Scientist: We have a nanobody against a VOC family protein from Gammaproteobacteria, both numbered sequentially rather than by an antibody scheme.

Target: MVGSLGDCMASFAYVTLQVGDIPRVRDWYVEVVGLHLERETAGQIAVLRGEGGCRLCLESGPPVSEPSRVDLLFEVASVDETHARLVRRGATFWRGPTDELYGHRNAILFDPVGHKVEFFERLAET

Starting nanobody: QVQLVESGGGLAKPGGSLRLSCVATGTLDKIYKAGWYRQAPGKDRELVAEININGYTNYADSVKGRFTISRDDAKNAVYLQMSDLKSEDTAVYYCNIIDVKASFLSTSFTSYWGQGTRVTVSS

How does it sit?

Colleague: The structures are computed, as is every judgement of whether binding rises, falls or holds; nothing is measured. CDR1 meets the target's W94, F110, G114 and the loop around P67. CDR2 lies against the target's R24, F110 and P112, with N52 and N54 hydrogen-bonding to target backbone. CDR3 reaches the target's P67, D71, W94, Y102 and K116.

Scientist: Take F104G in CDR3, where phenylalanine only grazes the target's E100, L101 and Y102. Is that an improvement?

Colleague: Yes, a predicted improvement, and we keep it. The backbone of G104 hydrogen-bonds to the target's E100, while binder S103, S106 and T107 gain bonds to the target's K116, though T107 leaves the target's W94. Glycine probably lets the loop settle closer.

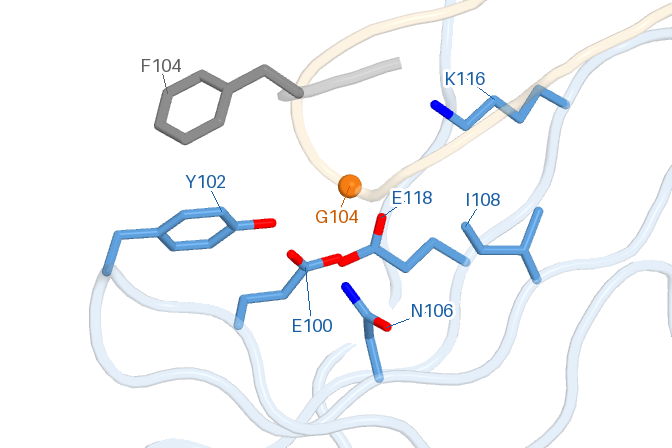
F104G near the target's E100, Y102 and K116, with the old side chain gray, the new one orange and target residues blue, as in all close-ups. In every panel, a dashed line is a polar contact in that particular model; the text goes by what most predictions agree on, which may be fewer bonds.

Scientist: Y32 in CDR1 rests on the target's P67, F110 and G114, bonding to the G114 backbone. What is your verdict on Y32R?

Colleague: Unfavourable; predicted binding falls sharply, and no reliable pose emerges. A flexible, charged chain is probably a poor substitute for a ring on this largely nonpolar patch.

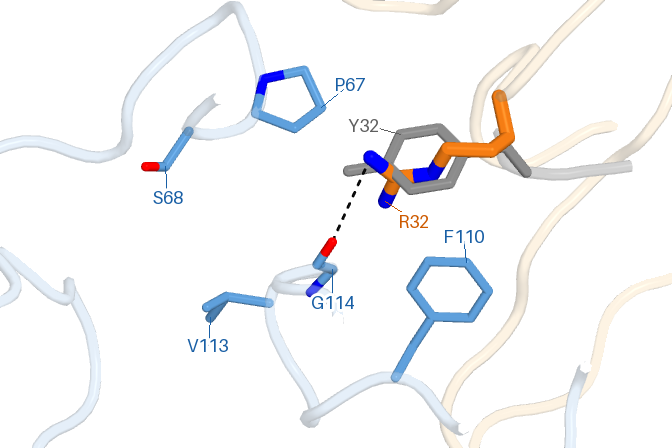
Y32R near the target's P67, F110 and G114.

Scientist: A102 in CDR3 contacts the target's W94 and K116. Is A102Q likely to make the binder stickier?

Colleague: No, likely unchanged, so alanine stays. Glutamine only brushes the target's W94 and R95. Binder T107 regains the target's W94, but S103, G104 and L105 lose contacts, and these changes may cancel.

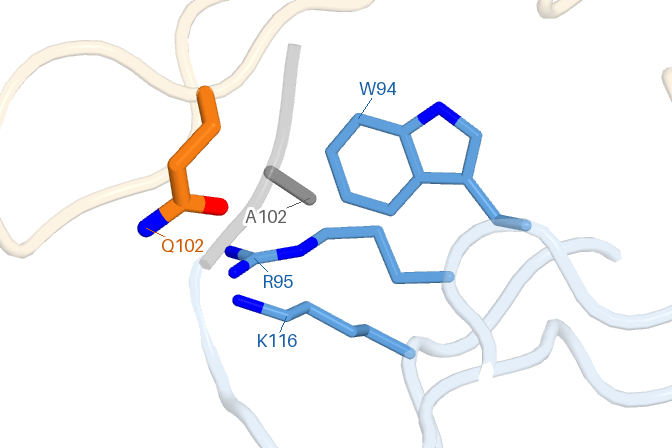
A102Q near the target's W94, R95 and K116.

Scientist: Y56 in CDR2 lies against the target's R24 and P112, and the backbone of S106 in CDR3 bonds to the target's K116. Is Y56S+S106G a stronger binder than the best design so far?

Colleague: No, it is predicted to be much weaker, with no dependable placement. Serine cannot cover what tyrosine did, and glycine may loosen CDR3, but either could be responsible.

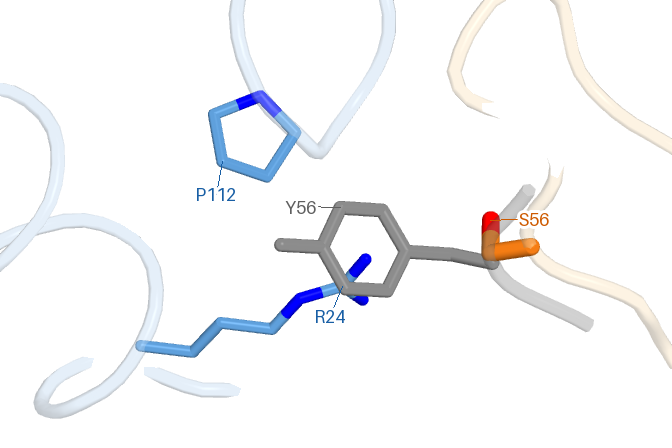
Y56S near the target's R24 and P112.

Scientist: K30 in CDR1 leans on the target's W94. With K30W, does the binder become less sticky?

Colleague: Yes, far less sticky in the prediction. Tryptophan contacts the target's T92 and W94, and binder T107 returns to that W94, but the backbone bonds from binder S103, G104 and S106 disappear. The bulk may disturb CDR3, although the contacts don't clearly explain so large a drop.

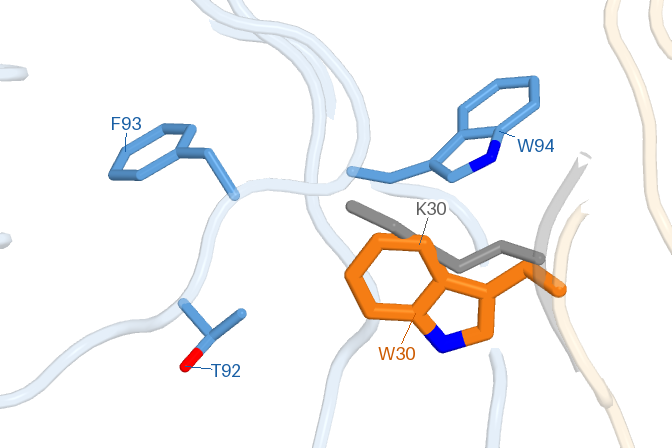
K30W near the target's T92, F93 and W94.

Scientist: I53 in CDR2 sits on the target's F110, while V100 in CDR3 just reaches the target's W94 and F110. Does I53F+V100W improve binding?

Colleague: No, it is a large predicted regression, without a convincing pose. Both mutations enlarge side chains near the target's F110, so crowding by either or both is plausible.

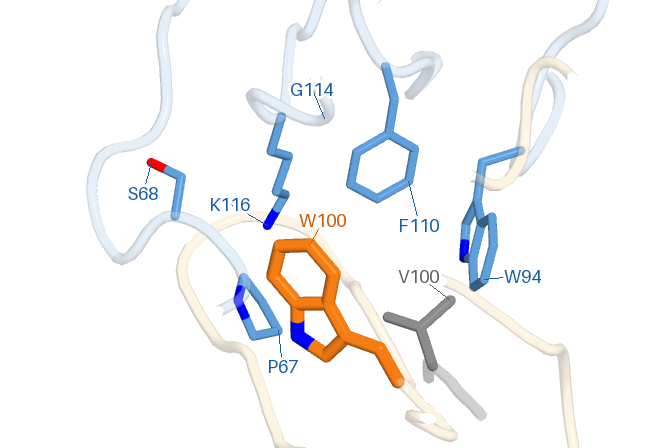
V100W near the target's P67, W94 and F110.

Scientist: What about Y32R+K101L? Y32 holds the target's P67, F110 and G114, and K101 in CDR3 hardly contacts the target's W94.

Colleague: Unfavourable; computed binding drops steeply and the pose is uncertain. Y32R did that alone, so we learn little about K101L except that it offers no rescue.

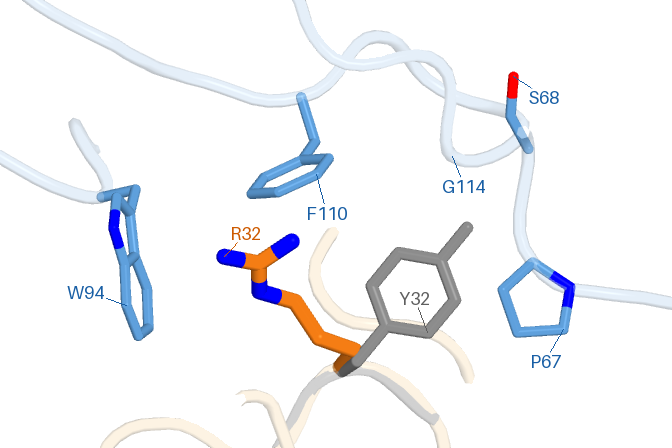
Y32R laid onto the earlier design's pose, near the target's P67, F110 and G114.

Scientist: D29 in CDR1 has no lasting target contact, while T107 in CDR3 presses against the target's K116 and hydrogen-bonds to it. Is D29A+T107H likely to be stickier?

Colleague: No, likely much less sticky, with no trustworthy pose. Histidine may not fit where threonine meets that lysine, but D29 could also help shape CDR1.

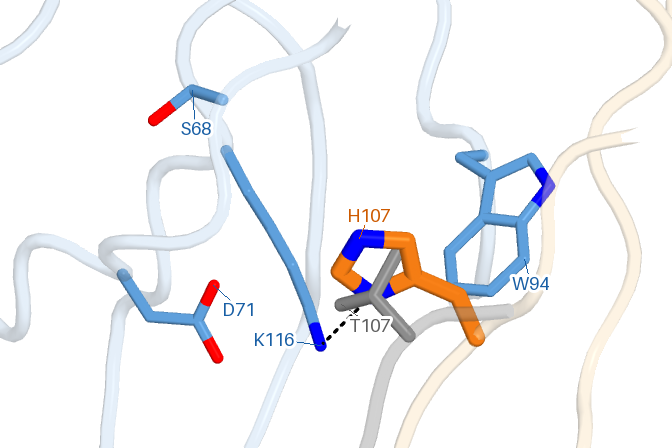
T107H near the target's D71, W94 and K116.

Scientist: Y32W+L105G changes the tyrosine on the target's P67, F110 and G114, and a CDR3 leucine against the target's Y102. Is it stronger than the best design so far?

Colleague: Yes, stronger by prediction, and both mutations carry forward. The pose shifts. W32 keeps tyrosine's contacts, including the backbone bond, and adds the target's V64 and E66. G105 only skims the target's R95, E100 and Y102. Binder T107 regains the target's W94, while S103, G104 and S106 lose their backbone bonds, which therefore seem dispensable. The broader ring may explain the gain, but glycine could contribute.

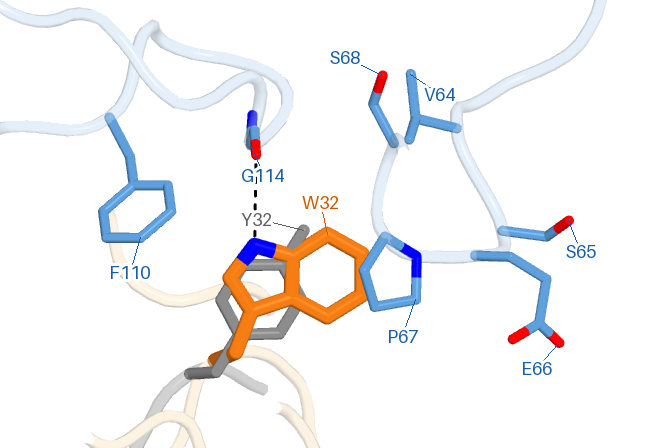
Y32W near the target's V64, E66, P67, F110 and G114.

Scientist: In CDR3, I98 grazes the target's P67, and T107 now contacts the target's W94 and K116. Does I98F+T107W make the binder less sticky?

Colleague: Yes, it is expected to be far less sticky, and cannot be placed reliably. Either large ring might push CDR3 off the surface, and tryptophan also removes threonine's hydroxyl.

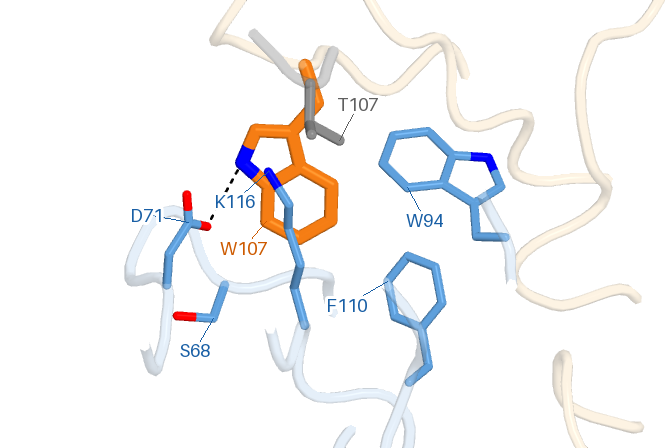
T107W near the target's W94, F110 and K116.

Scientist: W32 spans the target's V64, E66, P67, F110 and G114, and T107 still bonds to the target's K116. Is W32M+T107W an improvement?

Colleague: No, a severe predicted regression, again without a credible pose. Methionine lacks both the ring and its hydrogen-bond donor, but T107W also appeared in the previous mutant, so we cannot apportion the loss.

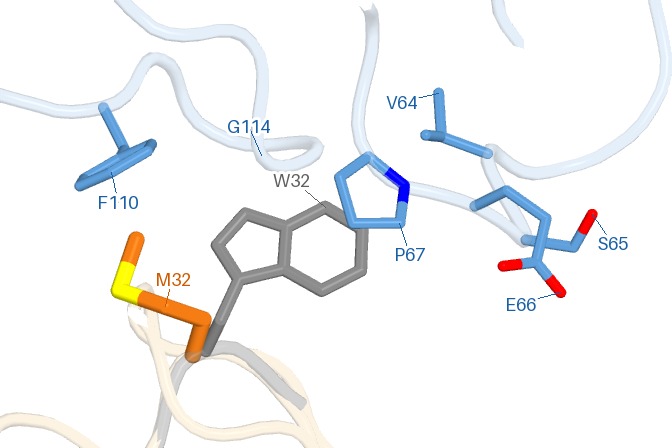
W32M laid onto the earlier design's pose, near the target's V64, P67, F110 and G114.

Scientist: K33 in CDR1 lies along the target's S65, bonding to its backbone and that of V64; binder I53 sits on the target's F110. How would you judge K33G+I53L?

Colleague: Unfavourable; modelled binding goes down heavily and no firm pose is found. Losing lysine's bonds is a plausible cause, though leucine's different branching may also matter.

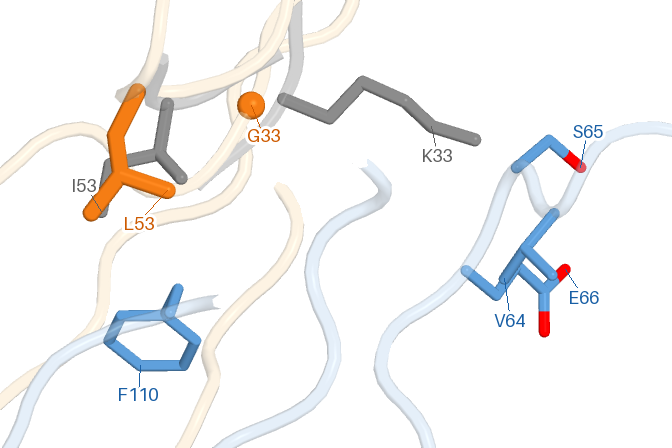
K33G+I53L near the target's V64, S65 and F110.

Scientist: Is W32F alone likely to be stickier? It replaces the ring stretching from the target's V64 to its F110 and G114.

Colleague: No, likely far less sticky. Phenylalanine keeps contact with the target's P67, F110 and G114, but loses V64, E66 and the G114 backbone bond. Binder V100 also leaves the target's F110. Tyrosine and tryptophan can both donate that bond, which suggests this site needs a ring with a donor.

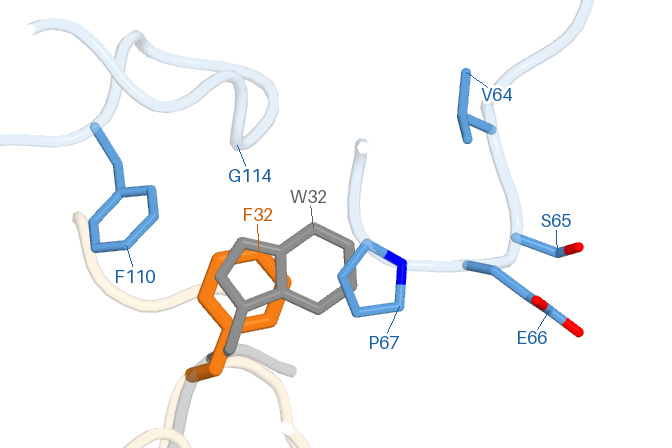
W32F near the target's V64, E66, P67, F110 and G114.

Scientist: In CDR3, A102 touches the target's W94 and F109 rests on the target's P67. Is A102P+F109G stronger than the best design so far?

Colleague: No, it is predicted to be weaker. Proline keeps contact with the target's W94, but glycine scarcely reaches the target's P67. Binder W32, V100 and G105 gain contacts, while K33 loses its bond to the target's S65 and T107 packs less closely against the target's K116. Removing the ring may be the cost, or proline may constrain the loop.

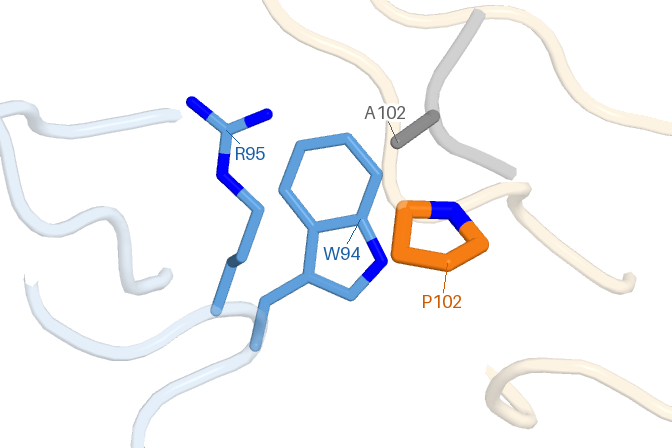
A102P near the target's W94 and R95.

Scientist: A102Q+F109Y changes those same residues, facing the target's W94 and P67. Does the binder become less sticky?

Colleague: No, the prediction is stickier, and we keep both. Q102 lies against the target's W94 and R95, Y109 stays on the target's P67, and binder K33 loses its bond to the target's V64. Glutamine's reach may help, but it was neutral alone in an earlier design, and tyrosine shows no new contact, so neither earns the credit.

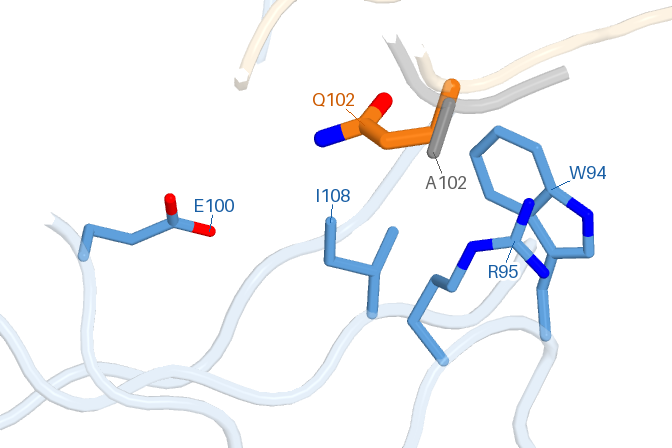
A102Q near the target's W94, R95, E100 and I108.

Scientist: T107 contacts the target's W94 and K116, hydrogen-bonding to the lysine. Does T107Q improve binding?

Colleague: No, it is a predicted regression. Glutamine keeps the bond and the contact with the target's W94, but no longer nestles against the target's K116. Threonine's compact shape probably fits better, consistent with the histidine and tryptophan mutants.

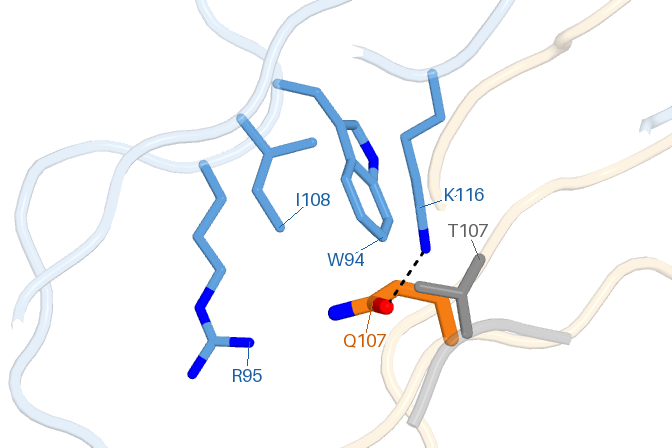
T107Q near the target's W94, I108 and K116.

Scientist: Which design comes out best overall?

Colleague: Y32W+A102Q+F104G+L105G+F109Y, which has a confidently modelled interface and is predicted to bind far better than the start.

Final nanobody: QVQLVESGGGLAKPGGSLRLSCVATGTLDKIWKAGWYRQAPGKDRELVAEININGYTNYADSVKGRFTISRDDAKNAVYLQMSDLKSEDTAVYYCNIIDVKQSGGSTSYTSYWGQGTRVTVSS

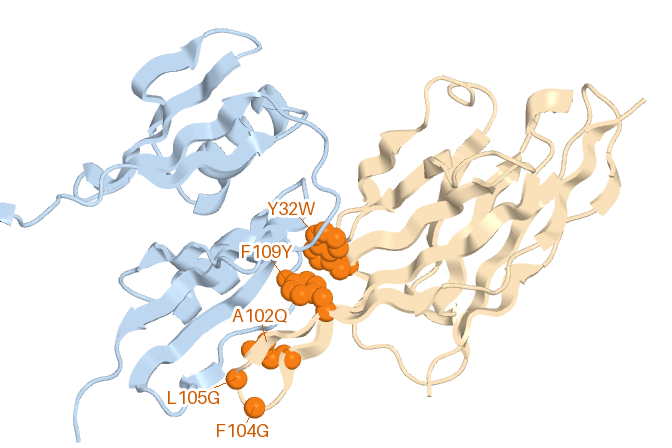
The final complex, target pale blue and binder pale orange, with side chains that differ from the start as orange spheres.

Scientist: So what does this target want from a binder?

Colleague: The predictions favour an aromatic hydrogen-bond donor at binder position 32, covering the target's P67 and F110 and bonding to its G114 backbone. Tryptophan is in the best design; avoid arginine and phenylalanine. They also favour a slender lysine at 30 beside the target's W94, compact threonine at 107 against its W94 and K116, and flexible glycine at 104.

Support is less direct for binder G105, Q102 along the target's W94 and R95, and a ring at 109 over its P67. The same goes for retaining binder K33, N52 and N54 as partners for target backbone, I53 on the target's F110, and Y56 on its R24 and P112. Avoid tryptophan at binder position 30 and glutamine at 107, and be wary of large rings at 53, 98, 100 and 107, though those appear only in paired mutations.